Client: The target is a YdhG-like domain-containing protein from Bacillales: MTIHRMKKEDSVIEFIETIEDRKRRKDCIKLLEIFEESSGFIGKMWGPNIIGFGKYHYKLNNQIEGDAPLIAFGLKKSKISLYFAQDNINRDRYLKELGKHTLGKTCVYISDIEQIDVKVLKHLIVDSMKYLQNQYDNT
The starting minibinder is: QLIIGGEEFDWATDIALKPSLEKNGKDSVIVTIEFENEKGEEKTVKVEFEKDGEIDPEALKKAIEKAQ

Backbone model:
Amino acid sequence: MTIHRMKKEDSVIEFIETIEDRKRRKDCIKLLEIFEESSGFIGKMWGPNIIGFGKYHYKLNNQIEGDAPLIAFGLKKSKISLYFAQDNINRDRYLKELGKHTLGKTCVYISDIEQIDVKVLKHLIVDSMKYLQNQYDNT
Amino acid sequence: QLIIGGEEFDWATDIALKPSLEKNGKDSVIVTIEFENEKGEEKTVKVEFEKDGEIDPEALKKAIEKAQ
């Protein structure tokens, strides 16, 4: 058993345990289940409050590159951030059917899972993930 | 994990998973980085680069640090 692998899984569990509000903790657990089931990946921490699934390598130009999860969500104080492929042409079509949301530069914000259609969310997760796997893993 | 000029950025600063890159006119682009600082405040850093120009990682680090 490697300590870094246990820390990563423990970090998601530890993150969930730090959520004092019961509603938000319950929502985080629901999102984790939805994202794991839809993506086929185990969730891992990608930031202090961001849980990501899978991994791909992006290169924006010759000087800016990095690794990012195929799909992810973050738990903010008063909202949830959802991270979908930014250049996926199908994203806006799914968003029109998702339910109440607002747009950031790099993410989609929702305030409550109950205000979105989970079936649409699952389709968007799968579509966004497949777009990235096609775009960045196969030239 | 964001890498600029071969340097990895510390994810503890909560830098957005993938920065956005948008055209800004003919000859430049804007890199937008969204993150949450240690106080839990959401921050946005926009940095303009020449489309084919060299990006200074230290200038970007300082912009992120200043926005904290």

Consultant: Nothing here comes from an assay; every structure and every effect on binding is a model's prediction.

Client: Is the interaction likely to be reinforced by changing binder Lys18 to Val and Lys39 to Leu?

Consultant: No, likely left as is. Loop residue 18 trades the target's Tyr58, Leu60, Gln86 and Tyr136 for Thr106, while residue 39 hardly participates. The starting binder remains the template, the best design so far.

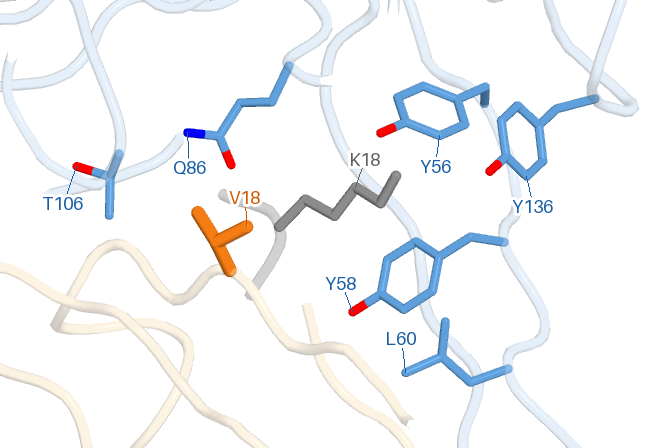
Lys18 to Val, with the old side chain gray, the new one orange and target residues, including Tyr58 and Thr106, blue. Here and below, any dashes link polar atoms that lie close in one sampled model; a bond that most other predictions lack is treated as absent in the text.

Client: Characterise the effect of Gly5 to Asn with Ala12 to Leu.

Consultant: Favourable: predicted binding improves, making this the template. Asn5 keeps its loop's backbone hydrogen bond to target Gln63, and Leu12 has no stable contact. The binder shifts, bringing its Val31 against target Ile64 and its Thr44 to target Lys105. Neither substitution can be credited alone.

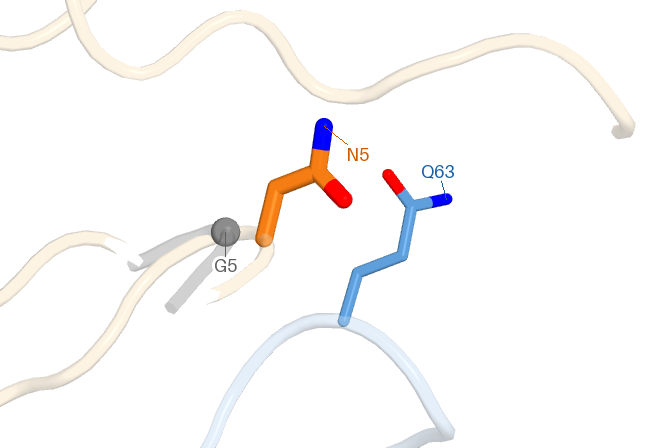
Gly5 to Asn beside target Gln63.

Client: Does Leu12 to Ile reduce binding?

Consultant: Yes, it is predicted to, so Leu12 stays. This loop residue goes from no lasting contact to grazing target His4, which does not explain the loss.

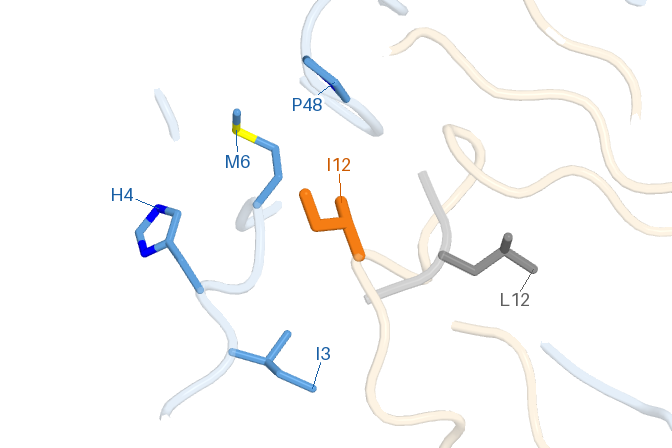
Leu12 to Ile near target His4, Met6 and Pro48.

Client: Does the Lys18 to Pro design bind more tightly or more loosely than the template?

Consultant: More tightly, by prediction, and it becomes the template. Lysine lies against target Tyr58 and hydrogen-bonds to Tyr136; proline nestles among Tyr56, Tyr58 and Ala68. Its ring may suit this aromatic patch and stiffen the loop in a way valine cannot. Binder Trp11 also gains target Lys7, Lys8 and Met45.

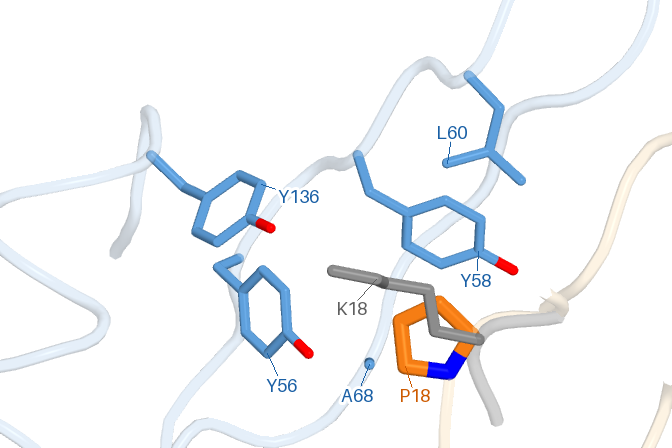
Lys18 to Pro with target Tyr56, Tyr58 and Ala68.

Client: Are Ala16 to Val and Glu42 to Gln likely to reinforce the interaction?

Consultant: No, they likely leave it as is, and the template stands. Loop residue 16 extends from target Tyr83 to Ile50 and Pro69. Strand residue 42 loses target Gly104, Lys105 and Tyr109, keeping a hydrogen bond to Thr106 and adding one to Tyr83. A gain and a loss may cancel.

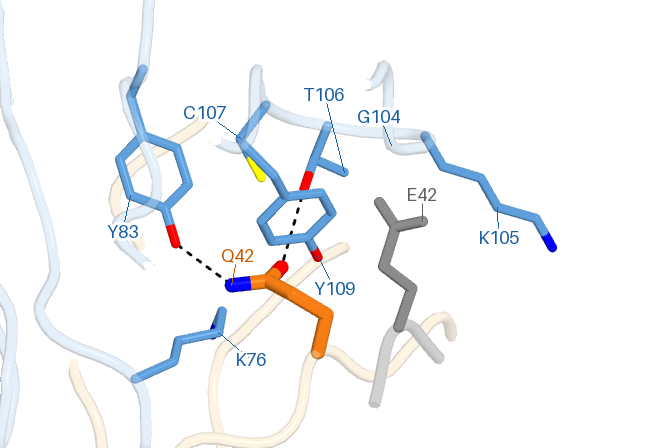
Glu42 to Gln with target Tyr83, Lys105, Thr106 and Tyr109.

Client: Characterise the effect of Leu2 to Phe with Leu21 to Ile.

Consultant: Strongly unfavourable: modelled binding suffers greatly, so neither is kept. Residue 2 leaves target Tyr58 for Ile64, residue 21 adds target Leu60 to Asn61, and the binder shifts. A bulky ring or altered branching may fit these strands poorly, but the two effects cannot be separated.

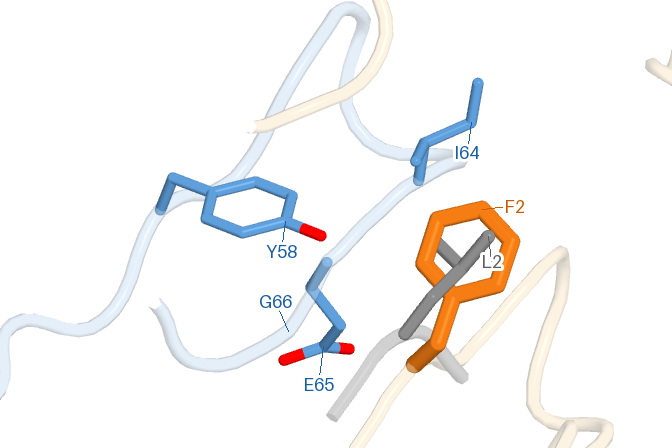
Leu2 to Phe with target Tyr58 and Ile64.

Client: Does Ile4 to Val reduce binding?

Consultant: No, predicted binding holds, and the template is unchanged. The shorter strand residue gives up packing against target Ile64 and only brushes Gln63, while binder Leu21 gains target Leu60, perhaps compensating.

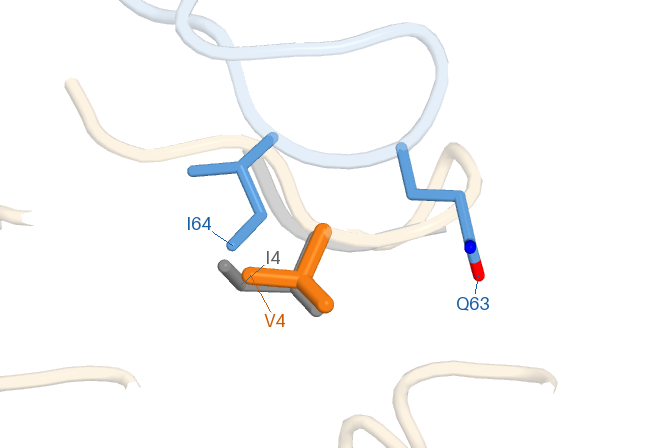
Ile4 to Val beside target Gln63 and Ile64.

Client: With Glu38 to Leu and Glu54 to Lys, is binding tighter or looser?

Consultant: Neither; it is computed to be about the same, so the template stands. Loop residue 38 swaps a salt bridge with target Arg5 for nonpolar contact with Pro48, possibly an even trade. Residue 54 skims target Gln63 with either charge.

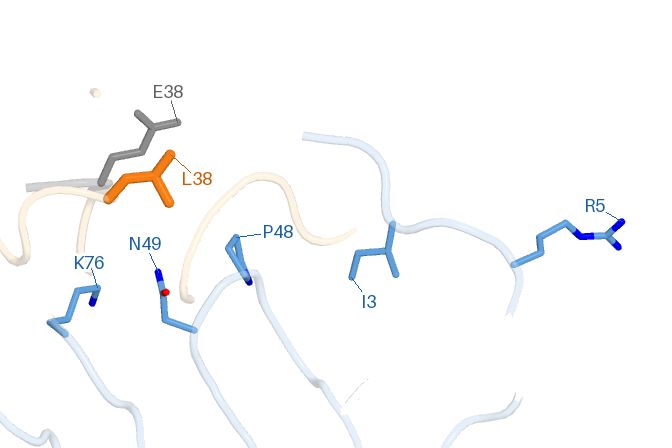
Glu38 to Leu with target Arg5 and Pro48.

Client: Is Leu17 to Gln likely to reinforce the interaction?

Consultant: No, it is likely left as is, and Leu17 stays. Both side chains reach from the loop to target Gln86 and Thr106, and glutamine adds hydrogen bonds to the backbone of Phe84 and Thr106. These may only repay the cost of taking its amide out of water.

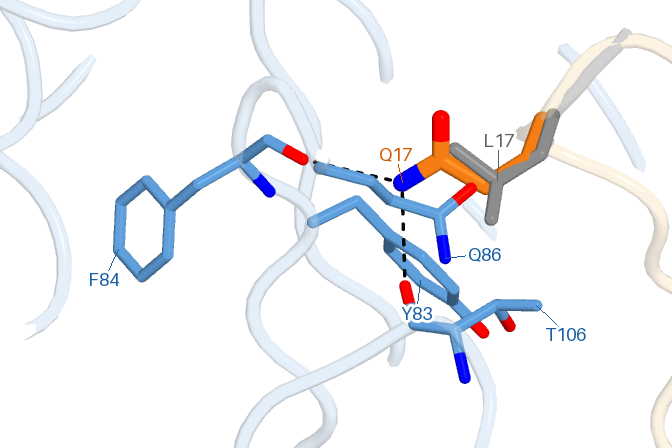
Leu17 to Gln with target Phe84, Gln86 and Thr106.

Client: Characterise the effect of Gln1 to Pro.

Consultant: Unfavourable: expected binding suffers, so Gln1 stays. Glutamine's backbone hydrogen-bonds to that of target Asp67, whereas proline merely skims Glu65, Gly66 and Asp67. Its ring constrains the backbone, which probably disturbs the strand pairing.

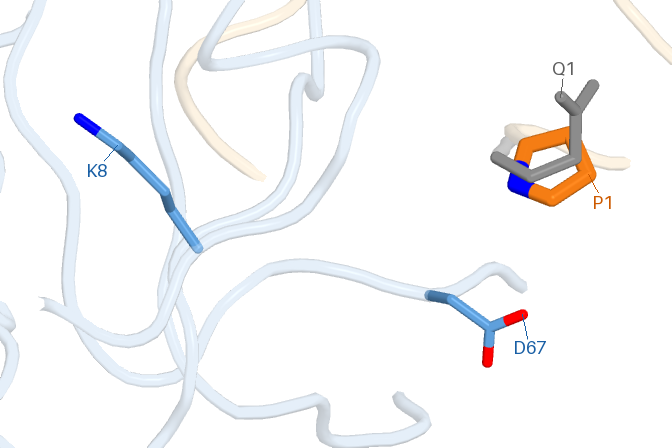
Gln1 to Pro with target Lys8 and Asp67.

Client: Do Asp14 to Ser and Ala16 to Leu reduce binding?

Consultant: No, they increase predicted binding, giving a new template. Ser14 forfeits aspartate's salt bridge to target Lys76 and hydrogen bonds to Asn49. In the same loop, Leu16 covers target Ile50, Pro69 and Tyr83, where alanine reaches only Tyr83. Filling that hydrophobic patch plausibly helps, but valine reaches it too in a design that gains nothing, and neither substitution appears alone.

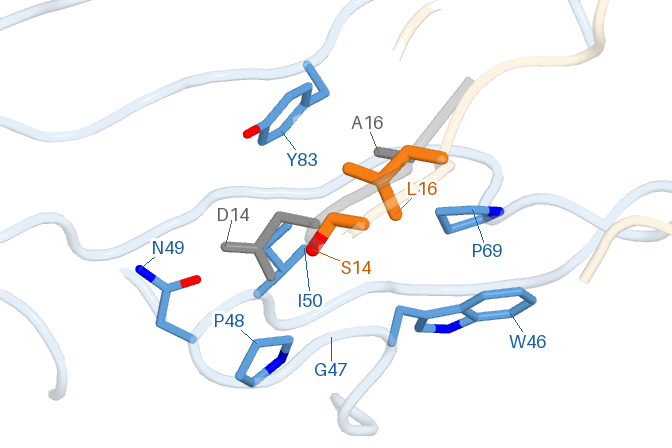
Ala16 to Leu and Asp14 to Ser with target Asn49, Ile50, Pro69 and Tyr83.

Client: Does the Leu21 to Pro design bind more tightly or more loosely?

Consultant: Far more loosely, by prediction, so Leu21 stays. Leucine rests against target Asn61; with proline, no reliable bound arrangement emerges. Proline lacks a backbone amide hydrogen and may break the binder's second strand.

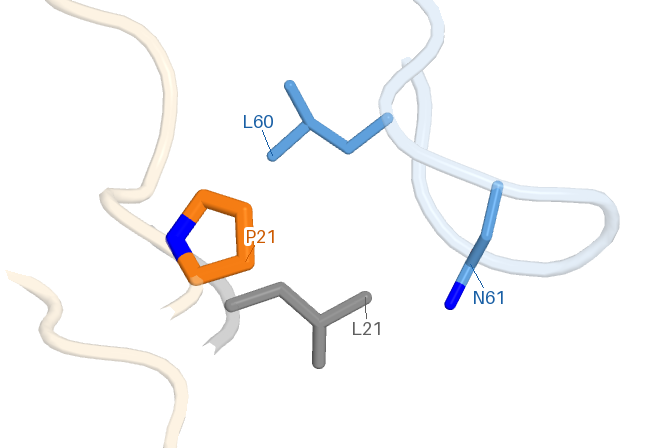
Leu21 to Pro with target Leu60 and Asn61.

Client: Is the interaction likely to be reinforced by Leu12 to Arg and Glu54 to Leu?

Consultant: No, likely severely undermined, and both are dropped. The binder shifts, and its Gln1 and Glu8 lose target Arg5. Neither substituted loop position has much contact before or after, so the size of the loss is unexplained.

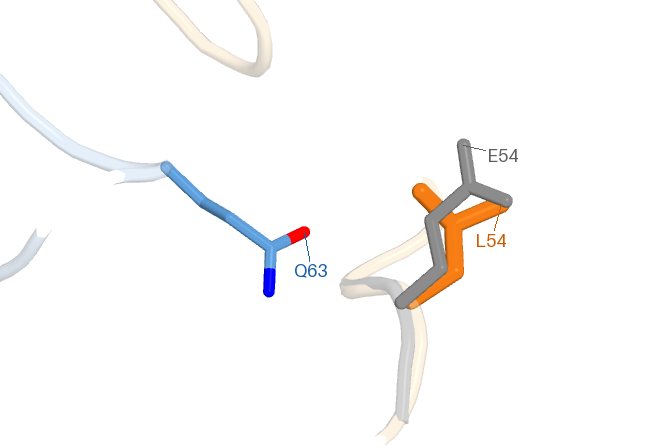
Glu54 to Leu near target Gln63.

Client: Characterise the effect of Ser20 to Lys.

Consultant: Neutral: modelled binding is essentially unaltered, and Ser20 stays. Serine only grazes target Leu60 and lysine finds no steady partner, suggesting this strand side chain contributes little.

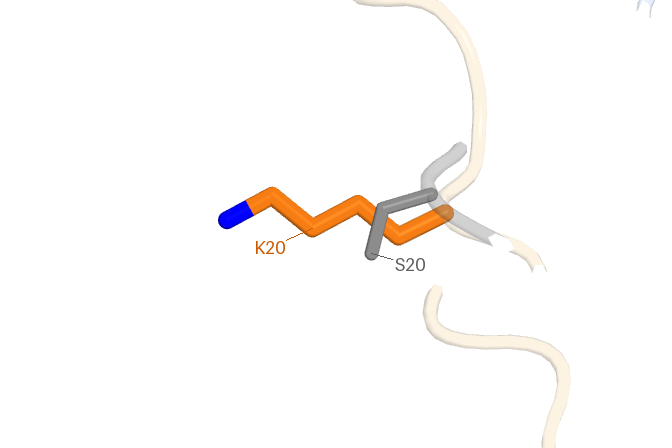
Ser20 to Lys, with no target residue close enough to draw.

Client: Does Asp10 to Met reduce binding?

Consultant: Yes, predicted binding falls, so Asp10 stays. Neither side chain holds on to the target, and small contact changes elsewhere offer no clear cause. Aspartate may simply suit this loop better.

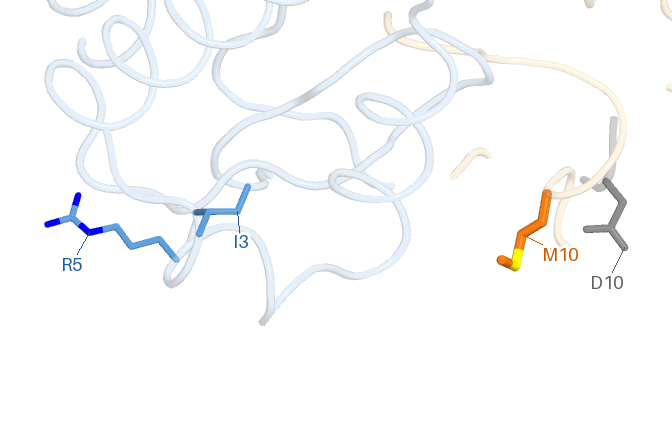
Asp10 to Met near target Ile3 and Arg5.

Client: On the current template, does Ile4 to Val make binding tighter or looser?

Consultant: Tighter, the prediction says, and it is kept. Isoleucine here only brushes target Gln63, and valine brushes Gln63 and Ile64. Elsewhere, binder Asn5 gains a hydrogen bond to target Gln63, and binder Trp11 gains target Met6 and Lys7. Since the same substitution is neutral on the earlier template, the benefit seems indirect and dependent on context.

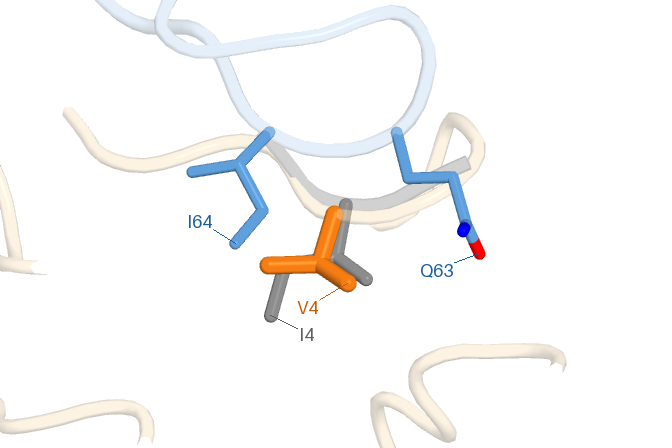
Ile4 to Val with target Gln63 and Ile64.

Client: Which design is best overall?

Consultant: That one, predicted to bind far better than the start. It carries Val4, Asn5, Leu12, Ser14, Leu16 and Pro18: QLIVNGEEFDWLTSILLPPSLEKNGKDSVIVTIEFENEKGEEKTVKVEFEKDGEIDPEALKKAIEKAQ

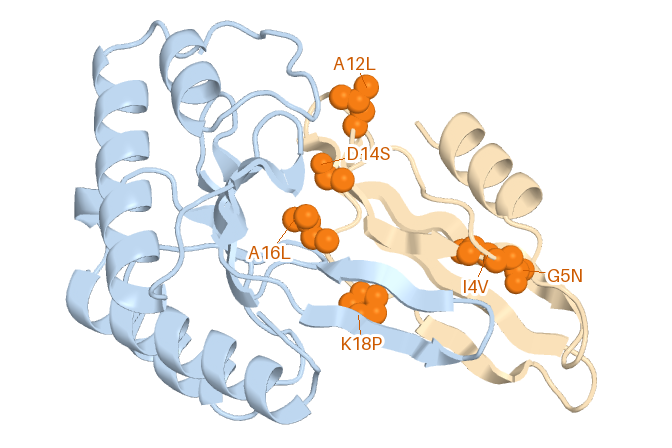
The whole final complex, with the target pale blue, the binder pale orange and side chains that differ from the start as orange spheres.

Client: What does this target want from a binder?

Consultant: The predictions favour backbone pairing of binder residues 1, 3 and 5 with target Asp67, Glu65 and Gln63, supported by nonpolar packing. Binder Trp11 lies on target Trp46 and Pro48, and binder Leu16 on target Ile50, Pro69 and Tyr83. The binder's Pro18, Pro19 and Leu21 cover target Tyr58, Leu60 and Ile64, with proline at 18 helping on its own.

Acidic side chains complete the modelled interface: binder Glu36 and Glu38 pair with target Lys76 and Arg5, and binder Glu42 hydrogen-bonds around target Thr106, although designs replacing Glu38 or Glu42 hold up.

The predictions disfavour proline at strand positions 1 and 21, and Phe2 combined with Ile21. They also disfavour Met10, Ile12, and Arg12 combined with Leu54, so a position with little target contact is not necessarily free to change.